# Designing a minibinder against flavodoxin

The target is flavodoxin.

Target sequence: MSHVLVVFQADTEQTEQLALAAGVGAVESEAGIRLRRLRVPGAVEVGHKGYGTLREADLLWADTVIVGLEGERAGTEELDGLLTVLKELDPIQMKGKRAWTFGPEGTASGKTEAQKIVEESLLAAGITPLPSVASDASDATERMKDVGRQLGRERI

Starting binder, 65 residues: MTEKEFEAKLKMILKFIAIAFEDESRKIRRKARRLTKRLARKAFKKGEKSFNLDFFGLKVRFELQ

Co-folded model of the target and the binder:
């Protein structure tokens, strides 16, 4: 069974919806999933956000990491938290893992500064960032489900 | 879609819901499961291709067909 970790910022509904769609797609491919929200330490949560907070154990568990990012800039506390976790990983334990990042537009555009910095950190941690995952669906949510299905499939 | 196909799809939807609410109280987890089942079965009976869950701050659309 493939293990897919979906890590995302959830300050806006748009990024959350795209991340959830990727998770649904992965489950449709019979992957095990974990959903993790990036959090600002000490921030007050508004409404239901029943996702766990990212831990190193989630990255050890995962075969594939999907990272959802809301901003152009990687200077937020929650993103710095992610980069710190990635920096602490043992690259030997990460070998063979894949990652894919998406921005506020999902699969539709070039990479943001935040995506580039996160992908560089993933690579330095021993996790292989995928450049793109194709989908021809016209709706952003459906494209994300397609990506989730593709990334959730077991590898030969 | 057949009843067998629907039940297989529902099983996957409920798996996702269980994961999405795993950090919530038992009461909330049971309500999420129960509501999801009700909405899915209603959509199936009406021949609808999808349904939306909006519960306890989670908003997500599920495709049936």
């Amino acid at each position: 069974m493939s293990h897919v970790l979906v890590v995302f910022q959830a300050d806006t509904e748009q990024t959350e919806q795209l991340a959830l769609a990727a998770g649904v797609g992965a489950v449709e491919s019979e992957a095990g999933i974990r959903l993790r929200r990036l959090r600002v330490p000490g921030a007050v949560e508004v409404g239901h956000k029943g996702y766990g907070t990212l831990r190193e154990a989630d990255l050890l568990w995962a075969d594939t990491v999907i990272v959802g990012l809301e901003g152009e800039r990687a200077g937020t506390e929650e993103l710095d938290g992610l980069l710190t976790v990635l920096k602490e990983l043992d690259p030997i334990q990460m070998k063979g893992k894949r990652a894919w990042t998406f921005g506020p537009e999902g699969t539709a555009s070039g990479k943001t500064e935040a995506q580039k910095i996160v992908e560089e950190s993933l690579l330095a941690a021993g996790i292989t960032p995928l450049p793109s995952v194709a989908s021809d669906a016209s709706d952003a949510t459906e494209r994300m489900k397609d990506v989730g299905r593709q990334l959730g499939r077991e590898r030969i | 879609m057949t009843e067998k196909e629907f039940e297989a799809k529902l099983k996957m939807i409920l798996k996702f819901i269980a994961i999405a609410f795993e950090d919530e109280s038992r009461k909330i987890r049971r309500k999420a499961r129960r509501l999801t089942k009700r909405l899915a079965r209603k959509a199936f009976k009406k021949g609808e291709k999808s349904f939306n869950l909006d519960f306890f701050g989670l908003k997500v659309r599920f495709e049936l067909q």

Every structure and binding outcome here is a computed prediction, with no affinity measurements behind it.

## The binder's first helix and its loops

Trial 1 makes Ala20Tyr and Asp23His in the starting binder, our first reference. Ala20, in the first helix, only grazes target Leu35, His48, Gly50 and Tyr51, while Asp23, in the following loop, hydrogen bonds to the backbone of target Gly52. Once both are introduced, the design becomes a weaker binder in the prediction. Tyr20 reaches target Leu20 and Tyr51, but His23 loses the hydrogen bond and binder Leu58 leaves target Leu20. The tyrosine may be crowding a neighbor out, so the reference stays.

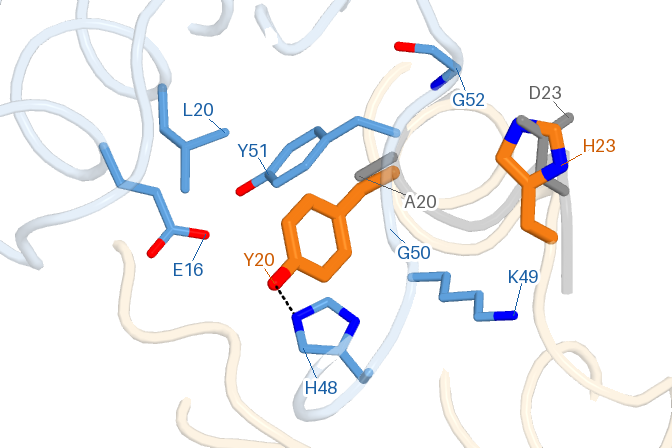
Ala20Tyr and Asp23His near target Leu20, Tyr51 and Gly52, with old side chains gray, new ones orange and target residues blue. Each close-up shows one of several predicted models, with close polar atoms joined by dashes; only those that persist from model to model count as bonds in the text.

Trial 2 pairs Ala20Thr, at that lightly touching position, with Lys59His in the binder's second strand. Lys59 makes a salt bridge to target Glu13 and a backbone hydrogen bond to target Gln17. Here is the call: predicted binding is down. Thr20 adds no firm contact, and His59 keeps only the backbone bond. A shorter, mostly uncharged histidine is a poor partner for glutamate, which probably contributes. Neither mutation is kept.

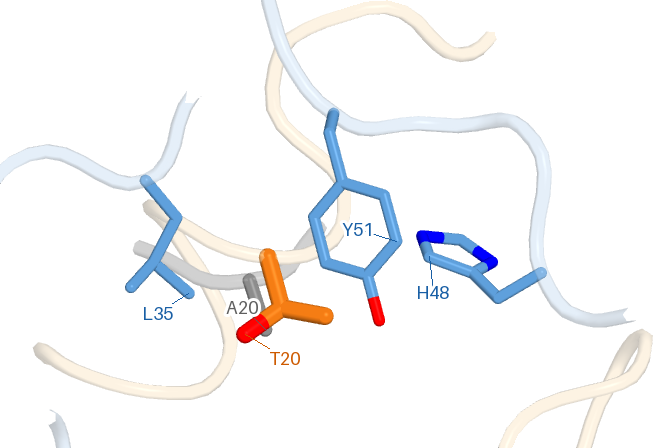
Ala20Thr beside target Leu35, His48 and Tyr51.

Trial 3 tries Lys15Leu and Phe56Tyr. Lys15, in the first helix, lies against target Val27 and hydrogen bonds to the backbone of target Ala31; loop residue Phe56 rests on target His48. With these in place, the modelled binder engages the target worse than the reference does. Leu15 sits by target Glu16 and Leu20 instead, and Tyr56 finds no lasting partner. Leucine's side chain cannot donate a hydrogen bond, which may cost the helix an anchor. Both are dropped.

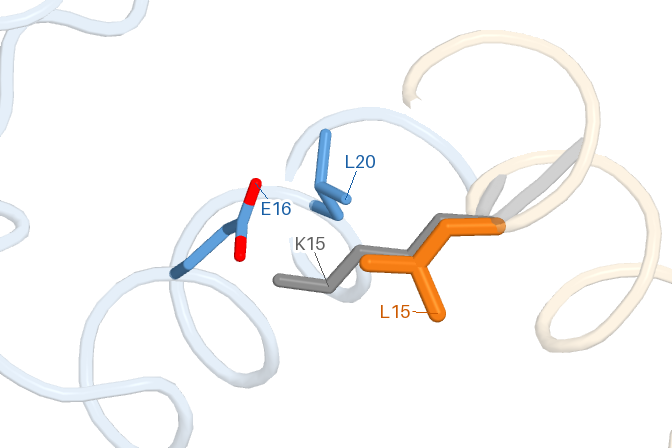
Lys15Leu with target Glu16 and Leu20, the old binder superimposed on the new pose.

Trial 4 brings Met12Leu and Asp23Gln. Met12, in the first helix, touches target Glu30, and Asp23 has its bond to the target's Gly52 backbone. What happens to predicted binding is that it goes up. Leu12 now meets target Val27, and Gln23 lies against target Gly50. Leucine against valine is a good nonpolar match, and a neutral amide may be easier to tuck against the loop than a carboxylate, though the two effects cannot be separated. This becomes the reference.

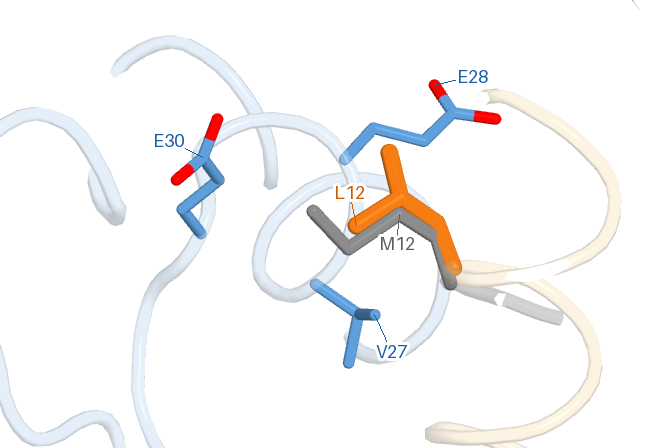
Met12Leu near target Val27, Glu28 and Glu30.

## The nonpolar patch around target Leu20 and Ile33

Trial 5 makes Phe16Gln and Val60Gln. From the first helix, Phe16 contacts Leu20, Gly23, Val24 and Val27 on a target helix, plus Ile33 and Leu35 on the adjacent strand. Val60, in the binder's second strand, touches target Leu20. The predicted binding outlook is strongly negative. No reliable complex emerges, so there are no new contacts to read. Burying polar amides against this greasy surface is probably costly, and the reference stands.

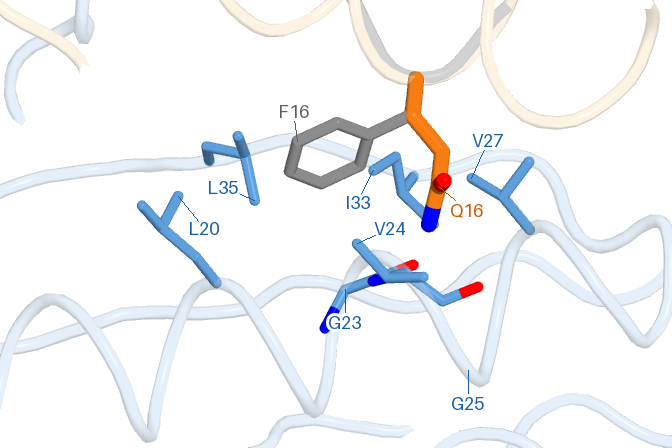
Phe16Gln among target Leu20, Val24, Val27 and Ile33, with the variant overlaid on the earlier design's pose.

Trial 6 combines Ile19Val and Lys37Ile. Ile19, in the first helix, leans on target Ile33, while Lys37, in the second helix, makes no persistent contact. Put simply, the pair is predicted to make this binder stick more tightly. Val19 touches target Ile33, Arg34 and Leu35, and binder Gln23 now also reaches target Gly52. The smaller side chain may let the helix settle closer. Ile37 stays off the interface, so contacts cannot explain any part it plays. Both go into the new reference.

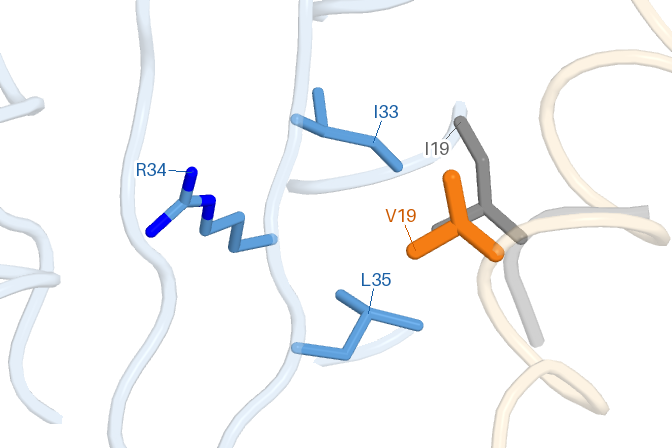
Ile19Val alongside target Ile33, Arg34 and Leu35.

Trial 7 tests Phe16Glu and Leu58Ala. Phe16 covers the target's nonpolar patch, and Leu58, in the second strand, contacts target Leu20, His48 and Tyr51. Once these are introduced, the design is predicted to become a far weaker binder. The model cannot place it with any confidence. A charge facing nonpolar residues and the loss of leucine's bulk are both plausible causes. Neither is carried forward.

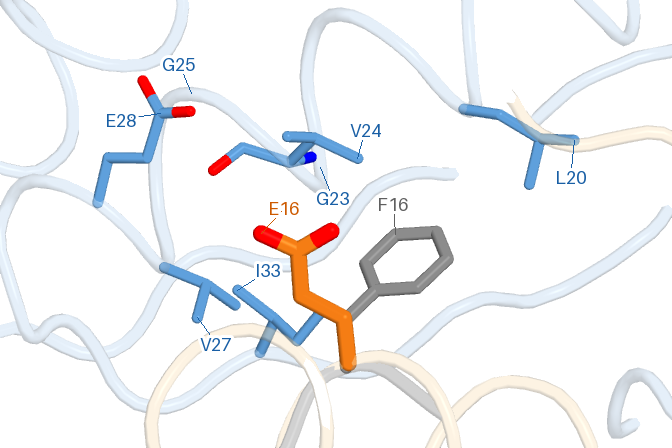
Phe16Glu near target Leu20, Val24, Val27 and Ile33, with the variant overlaid on the earlier design's pose.

Trial 8 makes Lys15Phe and Phe16Val, changing the lysine that touches target Val27 and Ala31 along with the ring on the patch. The call this time: computed binding is sharply down. Phe15 keeps Val27 but loses the Ala31 hydrogen bond, and Val16 reaches only target Val24. Being nonpolar appears insufficient at position 16, and a ring next door does not make up the difference. The reference is unchanged.

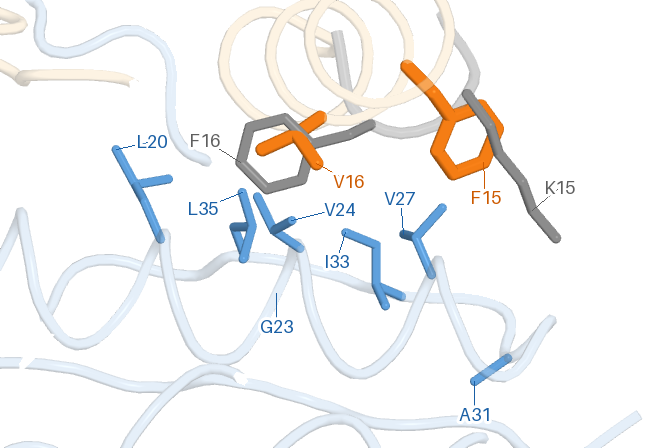
Lys15Phe and Phe16Val facing target Val24, Val27, Ala31 and Ile33.

## Where the binder meets the target's His48 loop

Trial 9 tries Ala20Leu and Lys59Asn. In the current reference, Ala20 makes a backbone hydrogen bond to target His48, and Lys59 engages target Glu13 and Gln17. With these in place, the target is engaged much worse in the model. The binder's new Leu20 touches target Leu35 without the His48 bond, and binder Leu58 loses target Leu20 and Tyr51. Asn59 keeps the Gln17 bond but no salt bridge. Crowding and the missing charge could both matter, and the pair is discarded.

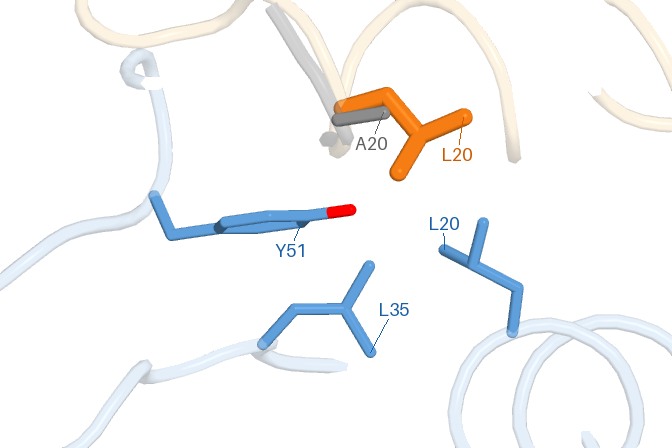
Binder mutation Ala20Leu next to target Leu20, Leu35 and Tyr51.

Trial 10 makes Phe16Trp and Val19Ile. Phe16 spans the patch, and Val19 lies along target Ile33, Arg34 and Leu35. What happens to modelled binding is that it goes down. The binder takes a different pose: Trp16 covers most of the patch but misses target Leu35, while Ile19 moves over to target Gln17, Leu20, Ala21, Val24 and Lys145. Since isoleucine fitted the original pose, the larger ring is the likelier cause of the shift. The reference stays.

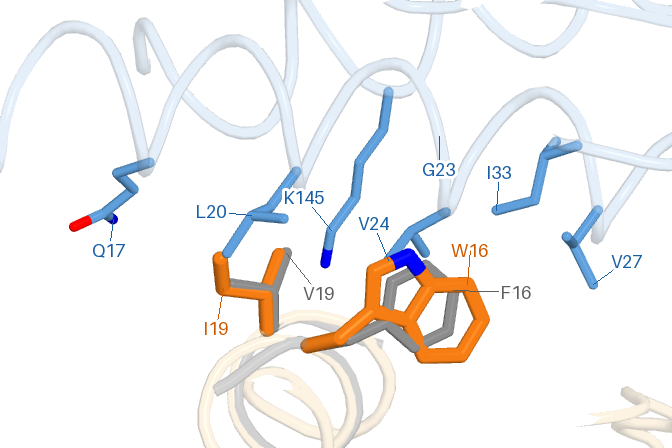
Phe16Trp and Val19Ile with target Gln17, Leu20, Val24 and Lys145, the old binder superimposed on the new pose.

Trial 11 pairs Ala20Asn with Gln23Arg. Ala20 has its backbone bond to target His48, and Gln23 rests against target Gly50 and Gly52. The binding outlook, as computed, is very negative. No trustworthy bound arrangement appears. Both side chains grow beside the same target loop, so lack of room is a reasonable guess. Neither is retained.

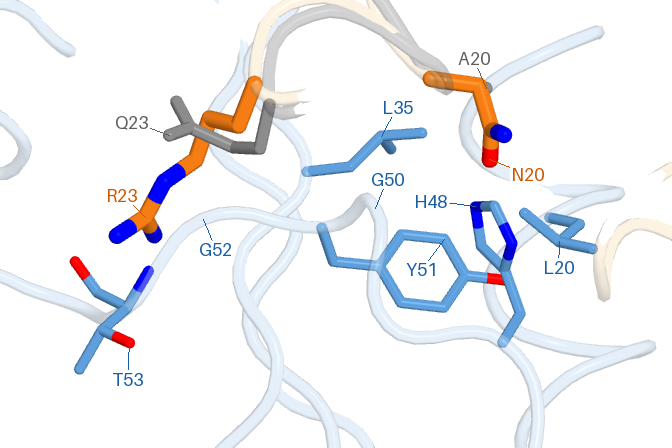
Ala20Asn and Gln23Arg by target His48, Gly50 and Gly52, with the variant overlaid on the earlier design's pose.

Trial 12 brings Gln23Asn and Arg61Lys. Gln23 sits on those same target glycines, and Arg61, in the second strand, only brushes target Lys145 in this reference. Put simply, these should make the binder stick more tightly, by prediction. Asn23 hydrogen bonds to the backbone of target Gly50, while Lys61 remains marginal. Glycine leaves its backbone accessible, and a short amide can bond there with little flexibility to lose. That is the more visible explanation, though Lys61 may contribute. This is the new reference.

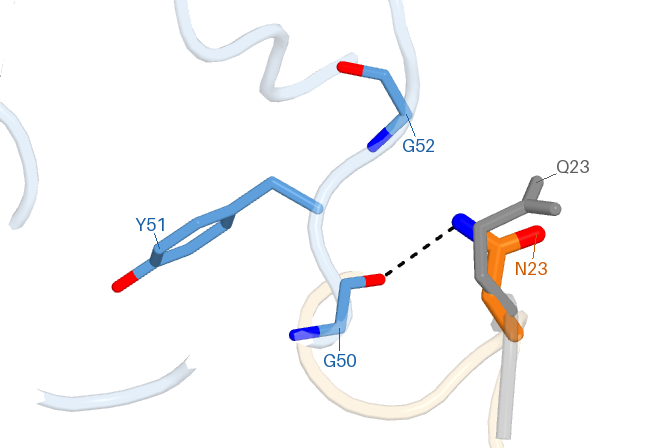
Gln23Asn at target Gly50, Tyr51 and Gly52.

Trial 13 tests Ala8Lys and Glu24Asp. Ala8, in the first helix, has no regular partner, and loop residue Glu24 lies against target His48 and Gly50. Once both are introduced, the design is predicted to be neither a tighter nor a weaker binder. Lys8 forms a salt bridge with target Glu30, and Asp24 hydrogen bonds to His48. Polar contacts at the rim compete with water, which may be why they bring no net gain. The reference is kept.

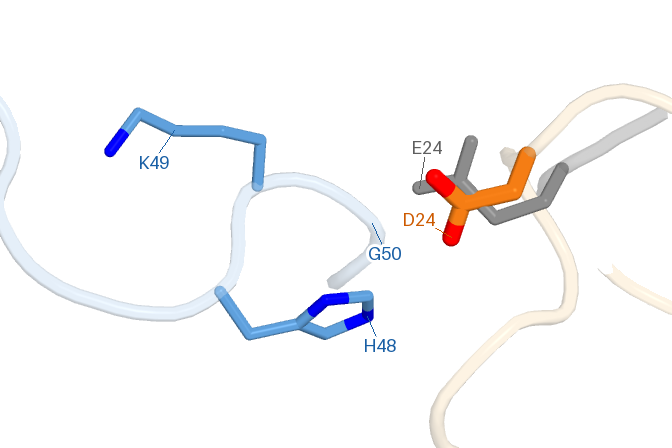
Glu24Asp near target His48, Lys49 and Gly50.

Trial 14 makes Glu24Val and Leu58Tyr. Glu24 touches target His48 and Gly50, and Leu58 touches target Leu20 and His48. The call here is that predicted binding is flat. Val24 meets target Lys49, while Tyr58 contacts target Lys49 and Tyr51 and hydrogen bonds to the Gly50 backbone. Meanwhile binder Ala20, Phe21 and Gly57 lose their hold on His48. It looks like an even trade of one grip on the loop for another, and the reference does not change.

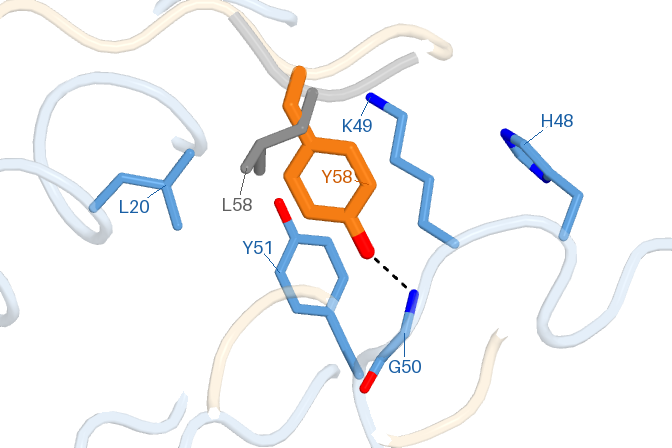
Leu58Tyr among target Leu20, His48, Lys49, Gly50 and Tyr51.

## The binder's helix face and strand edge

Trial 15 combines Ala20Asn and Lys61Glu. Ala20 bonds through its backbone to target His48, and Lys61 skims target Lys145. With these in place, predicted engagement is far worse than with the reference. Asn20 touches target Leu35 without the His48 bond, and binder Phe16 loses Leu35. Glu61 gains a backbone bond to Lys145 but sits near the like charge of target Glu142. Repulsion may add to crowding at position 20, and both mutations are dropped.

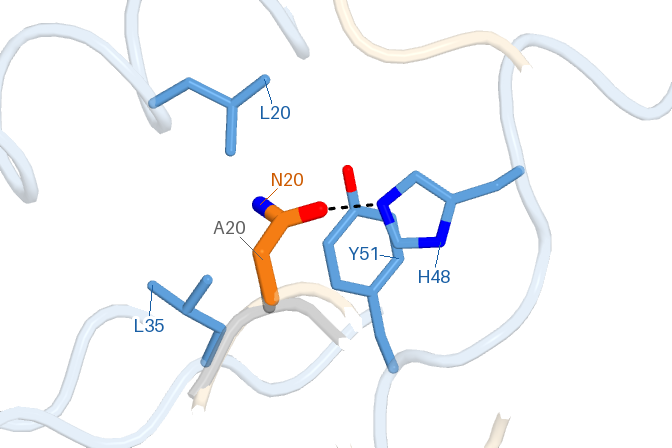
Ala20Asn beside target Leu20, Leu35, His48 and Tyr51.

Trial 16 tries Phe16Ile and Val19Leu. Phe16 bridges the target's helix and strand, and Val19 contacts target Ile33 and Leu35. What happens to computed binding is that it falls steeply. Leu19 keeps the same partners, but Ile16 touches only the target helix. The binder also loses hydrogen bonds to target Gln17, Ala31 and His48. Isoleucine probably lacks the reach to span the patch, loosening the surrounding interface. The reference holds.

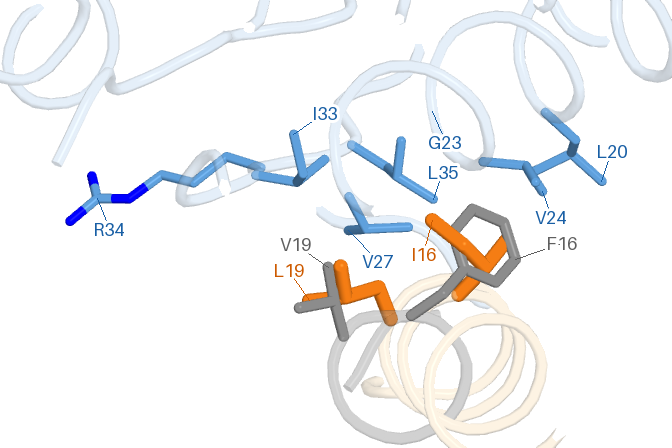
Phe16Ile and Val19Leu facing target Leu20, Val24, Val27, Ile33 and Leu35.

Trial 17 makes Phe16Gln and Phe21Ser. Phe16 occupies the patch, and Phe21, in the same helix, rests against target His48. The modelled binding outlook is strongly negative. Again no dependable complex is found. Replacing both rings with polar side chains presumably removes much of the buried nonpolar surface, so neither change is kept.

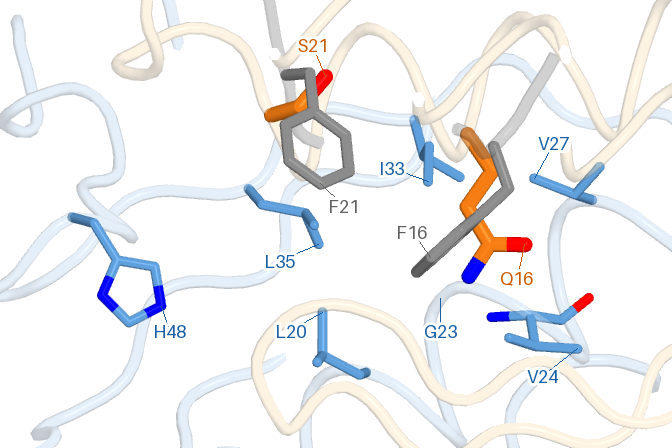
Phe16Gln and Phe21Ser with target Leu20, Val24, Val27, Ile33 and His48.

## What flavodoxin wants from a binder

The best design comes from trial 12 and is predicted to bind far better than the start, with a confidently modelled interface. It carries Met12Leu, Ile19Val, Asp23Asn, Lys37Ile and Arg61Lys.

Final binder: MTEKEFEAKLKLILKFIAVAFENESRKIRRKARRLTIRLARKAFKKGEKSFNLDFFGLKVKFELQ

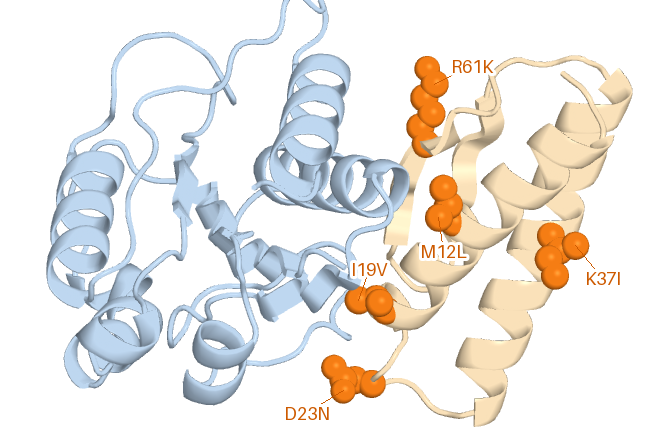
The whole final complex, with the target pale blue, the binder pale orange and side chains that differ from the start as orange spheres.

The predictions favor phenylalanine at binder position 16, spanning the target's patch from Leu20, Val24 and Val27 to Ile33 and Leu35. Around it they favor modest nonpolar side chains, Leu12 and Val19, with Leu58 and Phe62 covering target Leu20 and Val24 from the strand.

At the target's His48 loop, they favor a small Ala20, a ring at 21 and a neutral amide at 23, ideally asparagine bonding to the Gly50 backbone. Binder Lys15 and Lys59 are worth keeping for target Ala31 and Glu13. Positions 24 and 58 have some latitude, at least when changed together.

Every variant replacing Phe16 or enlarging Ala20 is predicted to bind worse, so avoid both moves, and be wary of an acid at 61 near target Glu142. Because the mutations all came in pairs, the recurring patterns at 16 and 20 deserve more trust than any single substitution.